A minibinder for a Rieske domain, edit by edit

The target is a Rieske domain-containing protein from Pteriomorphia: MAEPRDVPKPEVEEENKWRYVGEVKELNKKKCHHVHAKSGKKYDVALFCDEGKFYAISAWCSHMGGPLYHGQIEDYNGRCHVMCPWHAYMFDLKTGTNDLGLQQDIYEIKFEKGQLYIQHDSELSLGSYVITCPVK

The starting binder has 67 residues: QNFSYSNRDIQLALQELIGLIRSRGIKEAEEVEKLVRKYIRENFSGEDREKLIRFAIRITKWVEGLQ

A model of the two together, with the target as the first chain:
């Protein structure tokens, strides 16, 4: 009997569910993606790809809101970090910690059938959420 | 990057350097490099100091868009 079902659609969820983001092959083409949260830009994610490993961190630097998805990845003391392009605050991509006491939220990732999912309270998209206006 | 300096000290140095670059209106890569060398030579010592200078120059130029 043939199973699998169609590619899983993002579930409509209110709490910490696995949200579809994209195909791993396509996501691997860039070092970082700005992942948009339907519930509000505050909950956006910066998704990093480094040497085939993925990390999901809150998109906005906790210092002053700089866009971490424009940051540089720095390997420091054997651990991968992102540096914010606004003031060079450096965050560990696994823990979200910074040695000056700042903290970023970190999200869990899983892979299924070549697809990447992030555990998140909001529906996620690689495209921005656009409010359709019925104006003519 | 493996430095003999703590991450905290490196982070503080980068914060001070970026603040100085912006408050002084420095817009040229050469001037950023001079500032970084001066600051780090005055505030850090040890074998890794030149490596830290190269790292700090790269980061500050990138943050300021002066590649």
């Amino acid at each position: 009997m043939a199973e699998p079902r169609d590619v899983p659609k993002p579930e409509v969820e209110e709490e910490n569910k696995w949200r579809y983001v994209g195909e791993v092959k396509e996501l691997n083409k860039k070092k970082c993606h700005h992942v948009h949260a339907k519930s509000g830009k505050k909950y956006d994610v910066a998704l990093f790809c480094d040497e085939g490993k993925f990390y999901a961190i809150s998109a906005w630097c906790s210092h002053m809101g700089g866009p971490l998805y424009h940051g540089q990845i720095e390997d420091y003391n054997g651990r991968c970090h992102v540096m914010c392009p606004w003031h060079a605050y450096m965050f560990d991509l696994k823990t979200g910690t910074n040695d000056l006491g700042l903290q970023q939220d970190i999200y869990e990732i899983k892979f299924e059938k070549g697809q990447l999912y992030i555990q998140h309270d909001s529906e996620l998209s690689l495209g921005s959420y656009v409010i359709t206006c019925p104006v003519k | 990057q493996n430095f003999s300096y703590s991450n905290r000290d490196i982070q503080l140095a980068l914060q001070e350097l970026i603040g100085l670059i912006r408050s002084r209106g420095i817009k040229e890569a050469e001037e950023v490099e001079k500032l970084v060398r001066k600051y780090i030579r005055e505030n850090f010592s040890g074998e890794d100091r030149e490596k830290l200078i190269r790292f700090a120059i790269r980061i500050t130029k990138w943050v300021e868009g002066l590649q």

The site comprises the target's strands carrying Gln72, Glu74, Tyr76, Met83 and Ala88 to Met90, the turn from Pro85 to His87, and a loop around Leu100. Binder helix 1 runs from Tyr76 and Leu100 toward the turn, while helix 3 lies over Gln72, Glu74 and Met83. Every residue named here with a number of 70 or above is the target's, and the rest are the binder's.

Nothing here is measured: all structures and effects on binding are predicted. Each variant is made from the reference, the best design so far, and compared with it.

Relative to the starting reference, a variant with glutamate in place of Asp9, isoleucine for Leu12, arginine for Trp62 and phenylalanine for Glu64 is predicted to bind far worse. Trp62 spreads across target Gly71, Gln72, Met83, Cys84 and Pro85. Arginine keeps only Gln72 from that patch, though it adds a salt bridge to Glu74. Arg58 loses its hydrogen bond to Gln72, Ile12 only grazes Leu100, and positions 9 and 64 make no lasting contact. Losing the broad indole ring is the likeliest cost.

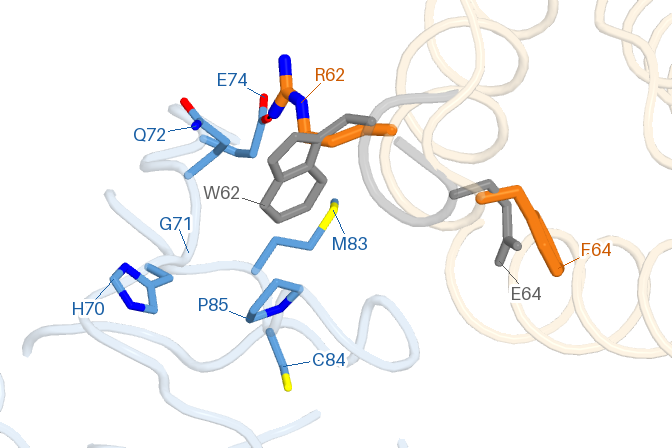
Arginine in place of Trp62 and phenylalanine in place of Glu64 near target Gln72, Glu74 and Pro85, with old side chains gray, new ones orange and target residues blue. Dashes in these pictures mark polar contacts in a single prediction; some don't hold up in repeat predictions, and the text doesn't count them.

Swap in valine for Ile10, lysine for Leu14, phenylalanine for Gln15 and asparagine for Arg58, and the predicted binding ends up much weaker. The variant cannot be placed reliably. In the reference, Ile10 rests on target Tyr76, Leu14 brushes Met83, Gln15 hydrogen-bonds to the His87 backbone, and Arg58 engages Gln72 and Glu74. Phenylalanine cannot make glutamine's bond, and lysine would bring charge to a nonpolar spot, so either could contribute.

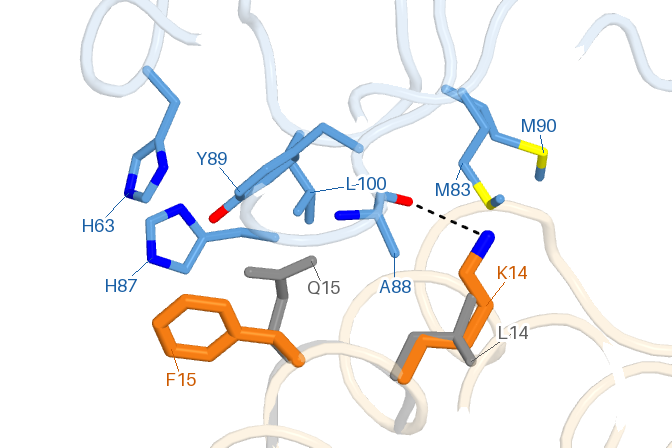
Phenylalanine in place of Gln15 and lysine in place of Leu14, with target Met83, His87, Ala88 and Tyr89.

Isoleucine in place of Leu14, with threonine for Ile18: a much worse binder, by prediction. Position 14 trades a glancing contact with target Met83 for one with Ala88. Ile18 sits against His87, a contact the smaller, polar threonine fails to hold. That suggests a need for nonpolar bulk at 18, although two β-branched replacements on one helix are hard to separate.

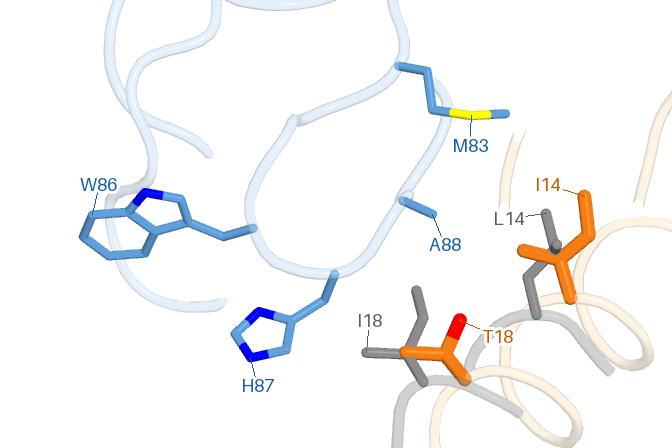
Threonine in place of Ile18 and isoleucine in place of Leu14, with target Met83, His87 and Ala88.

Compared with the reference, valine in place of Gln1 plus proline for Arg58 is expected to bind far worse. Valine keeps the backbone hydrogen bonds to target Asp75 and Asn77 but gives up packing against Tyr76. Proline loses both the hydrogen bond to Gln72 and the salt bridge to Glu74. Lacking an amide hydrogen, it may also distort helix 3.

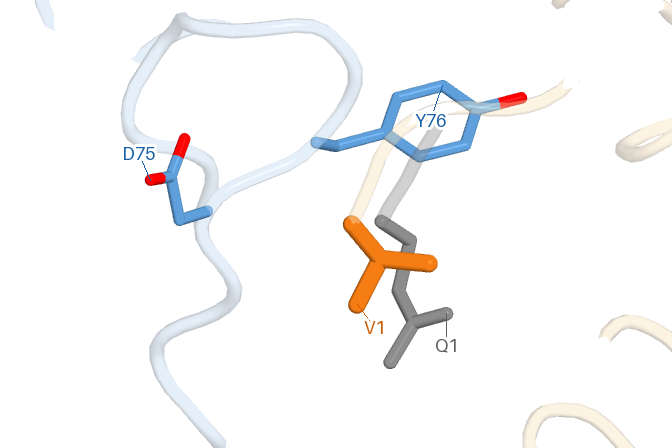
Valine in place of Gln1, beside target Asp75 and Tyr76.

Put glycine in place of Arg58 and tryptophan in place of Ile59, and the modelled binder comes out much weaker, with no dependable placement. Glycine has no side chain to reach target Gln72 or Glu74 and tends to loosen helices. Ile59 lies against Met83, where tryptophan may be too large.

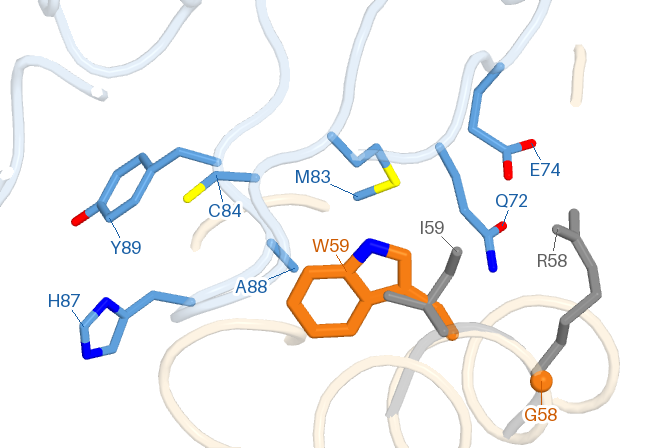
Tryptophan in place of Ile59 and glycine in place of Arg58, laid onto the reference pose near target Gln72, Glu74 and Met83.

Threonine in place of Ile18, now with isoleucine for Arg58: a far poorer binder in the prediction. Its position on the target is uncertain. The edits remove the side chains that meet target His87, Gln72 and Glu74, and isoleucine offers neither charge nor side-chain hydrogen bonding. Thr18 has now appeared in two losing variants, though never alone.

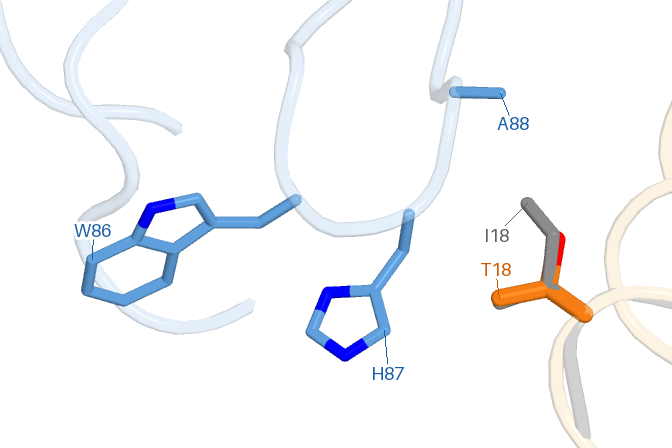
Threonine in place of Ile18, laid onto the reference pose beside target Trp86, His87 and Ala88.

Relative to the reference, tryptophan in place of Phe55 with asparagine for Arg58 is predicted to bind better. Phe55 only skims target Glu74 and Met83. The larger tryptophan packs against Met83 and has a ring NH with which to hydrogen-bond to Glu74. Asn58 holds neither of arginine's contacts, so I infer that tryptophan more than covers that loss. Both edits enter the new reference.

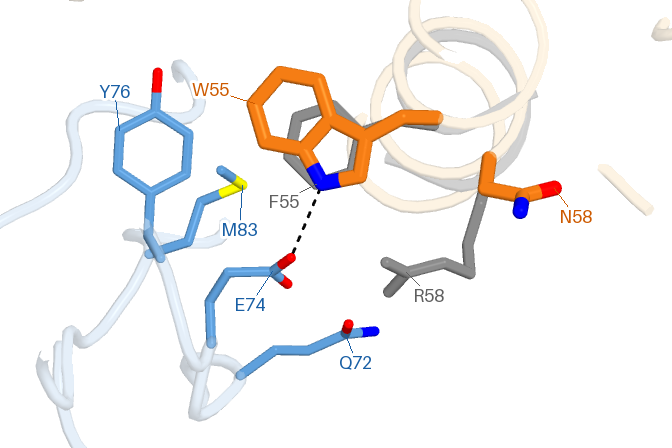
Tryptophan in place of Phe55 and asparagine in place of Arg58, with target Gln72, Glu74, Tyr76 and Met83.

Swap in glutamate for both Gln1 and Arg8, and histidine for Gln15, and computed binding becomes much weaker. No trustworthy complex emerges. In the reference, Gln1 pairs with the target backbone, Arg8 leans on Leu100, and Gln15 hydrogen-bonds to Tyr89 and the His87 backbone. Histidine may not reproduce that geometry, and the added negative charge may sit badly near target Asp75 and Asp99.

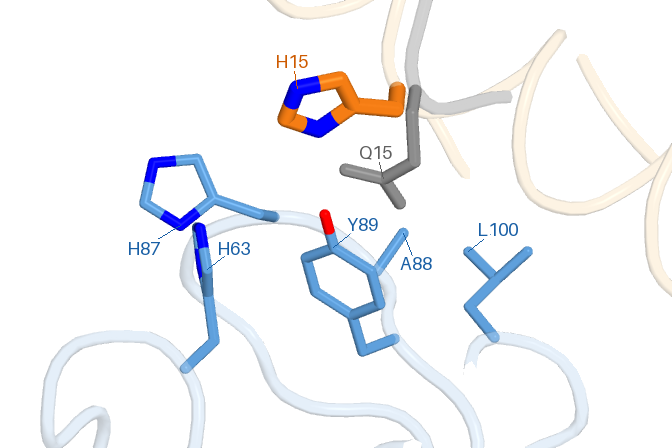
Histidine in place of Gln15, with target His87, Ala88, Tyr89 and Leu100.

Aspartate in place of Leu14, histidine for Arg22 and methionine for Val63: expected to be a much worse binder. With no reliable pose, only the old contacts offer clues. Leu14 sits at the edge of target Met83, a poor setting for a carboxylate. Arg22 hydrogen-bonds to His87 and the Trp86 backbone, perhaps beyond histidine's reach. Val63 fits against Pro85 and Ala88, which methionine could crowd.

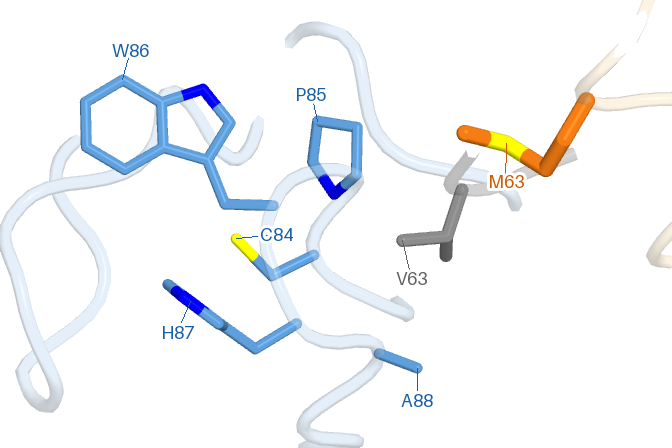
Methionine in place of Val63, laid onto the reference pose beside target Cys84 through Ala88.

Against the reference, valine in place of Leu12 with phenylalanine for Val63 is predicted to bind far worse, again without a settled placement. The shorter valine may fall short of target Leu100, while a phenyl ring may not fit where Val63 meets Pro85 and Ala88. Limited room there would also agree with the methionine variant.

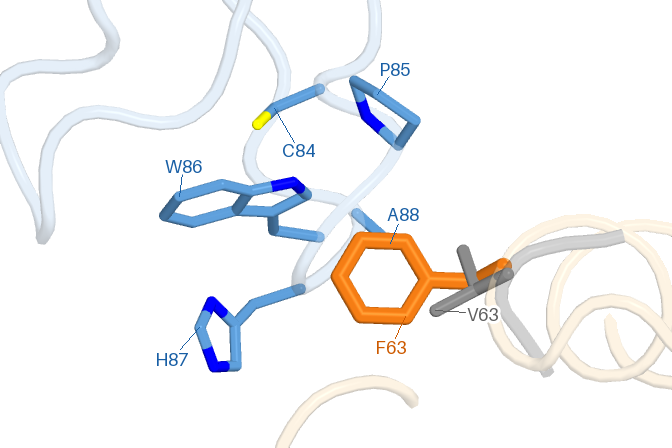
Phenylalanine in place of Val63, laid onto the reference pose near target Pro85, Trp86 and Ala88.

Bring in lysine for Asn7, leucine for Gln11 and isoleucine for Trp62, and the binder ends up much weaker in the model, its pose unresolved. In this reference Asn7 hydrogen-bonds to target Tyr76 and Asn77, Gln11 touches Leu100, and Trp62 covers its patch around Pro85. Lysine is probably too long to copy asparagine's bonds, leucine removes a polar group, and isoleucine has much less surface than an indole.

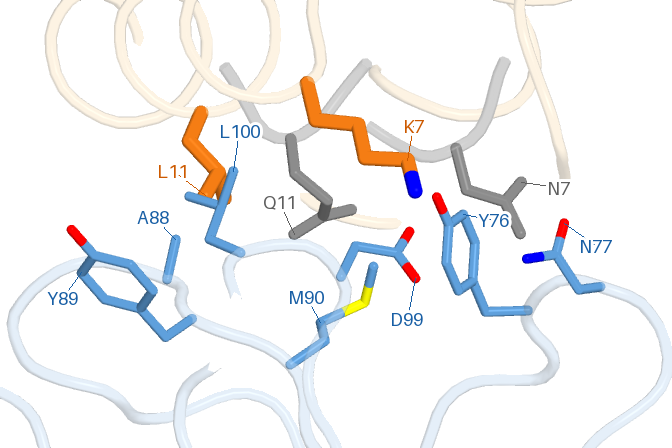
Leucine in place of Gln11 and lysine in place of Asn7, with target Tyr76, Asn77, Met90 and Leu100.

Leucine in place of Ala56, arginine for Asn58 and glutamine for Thr60: a better binder, by prediction. Where asparagine made no lasting contact, arginine recovers the hydrogen bond to target Gln72 and the salt bridge to Glu74. Trp55 now also packs against Met90, although Arg22 loses its bond to His87. Positions 56 and 60 stay off the target, so arginine is the obvious explanation, but they could help through the fold. All three edits carry forward.

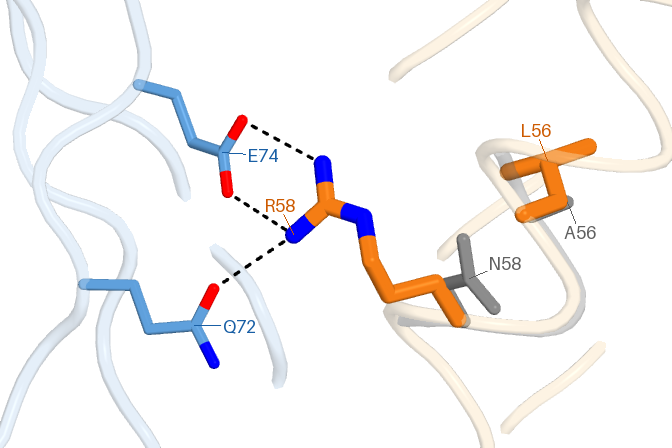
Arginine in place of Asn58 and leucine in place of Ala56, with target Gln72 and Glu74.

Relative to this new reference, tyrosine in place of Ile10, histidine for Trp62 and phenylalanine for Val63 give far worse predicted binding and no convincing pose. Histidine is aromatic but probably too small to span tryptophan's patch. The other edits add bulk where Ile10 meets target Tyr76 and where Val63 now lightly touches Pro85, Trp86 and Ala88.

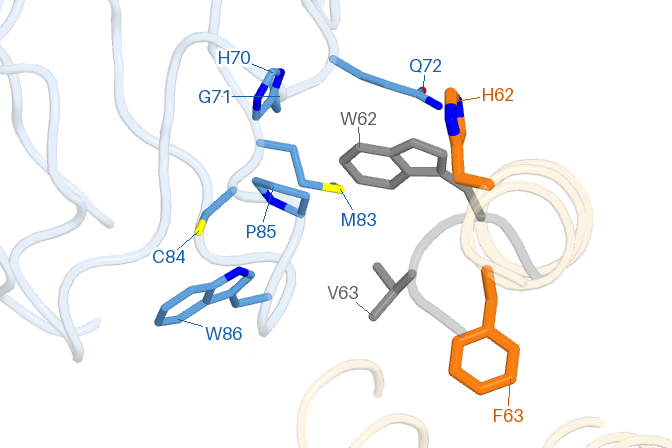
Histidine in place of Trp62 and phenylalanine in place of Val63, laid onto the reference pose near target Gln72, Met83 and Pro85.

Swap in proline for Ala29 and glutamate for Arg41, and the design is predicted to bind about like the reference. Both positions are in helix 2, without steady target contact before or after. Elsewhere Val63 gains packing against target His87, while Ile10 loses Tyr76 and Gln11 loses its Ala88 backbone bond and Tyr89 contact. These shifts have little apparent net effect, and the edits are not kept.

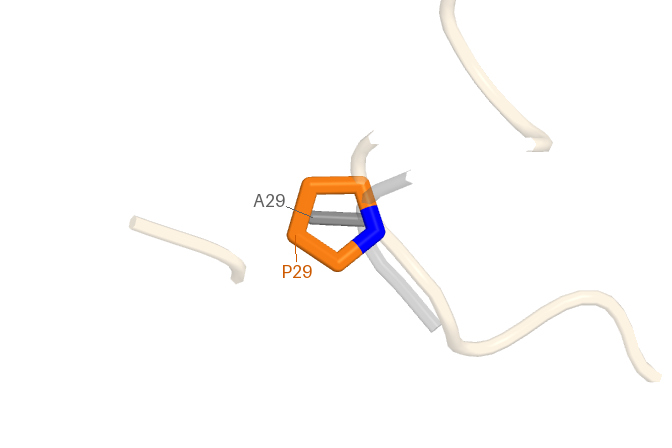
Proline in place of Ala29, with no target residue close enough to draw.

Isoleucine in place of Leu12, leucine for Val32 and arginine for Trp62: computed to be a much worse binder. Ile12 keeps the packing against target Leu100 this time, and position 32 stays off the interface. Arg62 touches and hydrogen-bonds to Gln72 but abandons the rest of tryptophan's patch. Leu14 also loses Ala88, Trp55 loses Met83, and Arg58 loses its bond to Gln72. This strengthens the suspicion that Trp62 helps seat its neighbors.

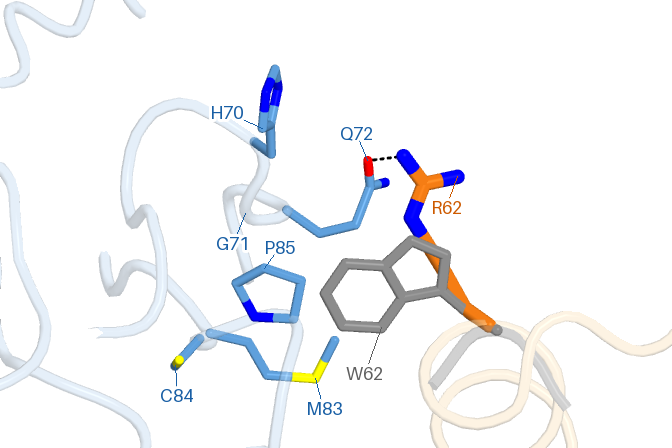
Arginine in place of Trp62, with target Gly71, Gln72, Met83, Cys84 and Pro85.

Compared with the reference, a variant with asparagine in place of Asp9, serine for Glu28, lysine for Glu31 and valine for Ile40 is predicted to bind better. None of these positions holds a target contact before or after, so the contacts do not explain the gain. Removing three acidic groups and adding a basic one might suit a site containing Glu74, Asp75 and Asp99, or the fold may benefit. All four edits are kept.

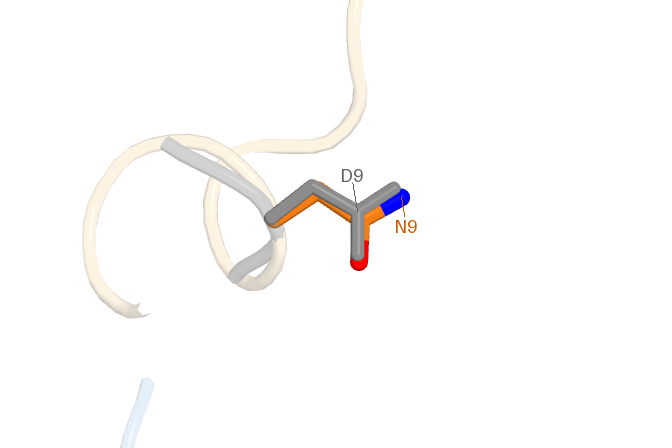
Asparagine in place of Asp9, with no target residue close enough to draw.

That variant is the best overall and is predicted to bind far better than the start. It carries Asn9, Ser28, Lys31, Val40, Trp55, Leu56 and Gln60, with the original Arg58 restored.

Its sequence is: QNFSYSNRNIQLALQELIGLIRSRGIKSAEKVEKLVRKYVRENFSGEDREKLIRWLIRIQKWVEGLQ

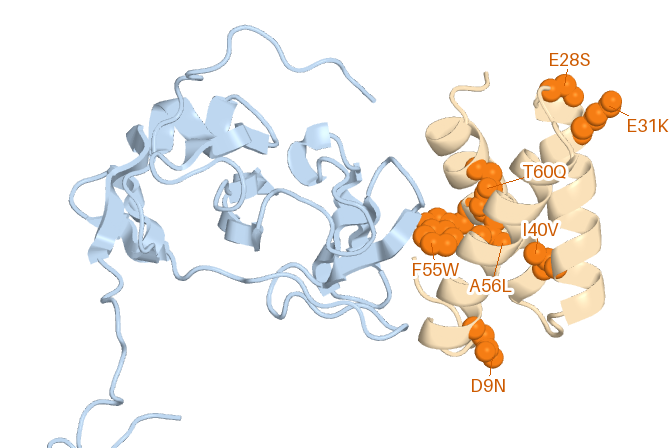
The whole final complex, target pale blue and binder pale orange, with side chains that differ from the start as orange spheres.

For this target, the predictions favor a helix 3 that combines broad aromatic surfaces with well-placed polar groups. Trp62 covers the target patch from Gly71 and Gln72 across to Pro85. Trp55 packs against Tyr76, Met83 and Met90 while hydrogen-bonding to Glu74, Arg58 reaches Gln72 and Glu74, and Ile59 supplies compact nonpolar contact with Met83.

On helix 1 they favor amides at 7, 11 and 15 and a long hydrogen-bond donor at 22, the last three addressing exposed target backbone between Trp86 and Met90. Aliphatic side chains at 10, 12, 14 and 18 meet Tyr76, Leu100, Ala88 and His87 respectively, and the binder's N-terminal backbone pairs with Asp75 and Asn77.

They disfavor replacing Trp62, enlarging 59 or 63, putting charge at 14 or threonine at 18, and placing proline or glycine at 58, and they may prefer a less acidic binder. Every variant combines edits, so each of these single-position preferences remains an inference.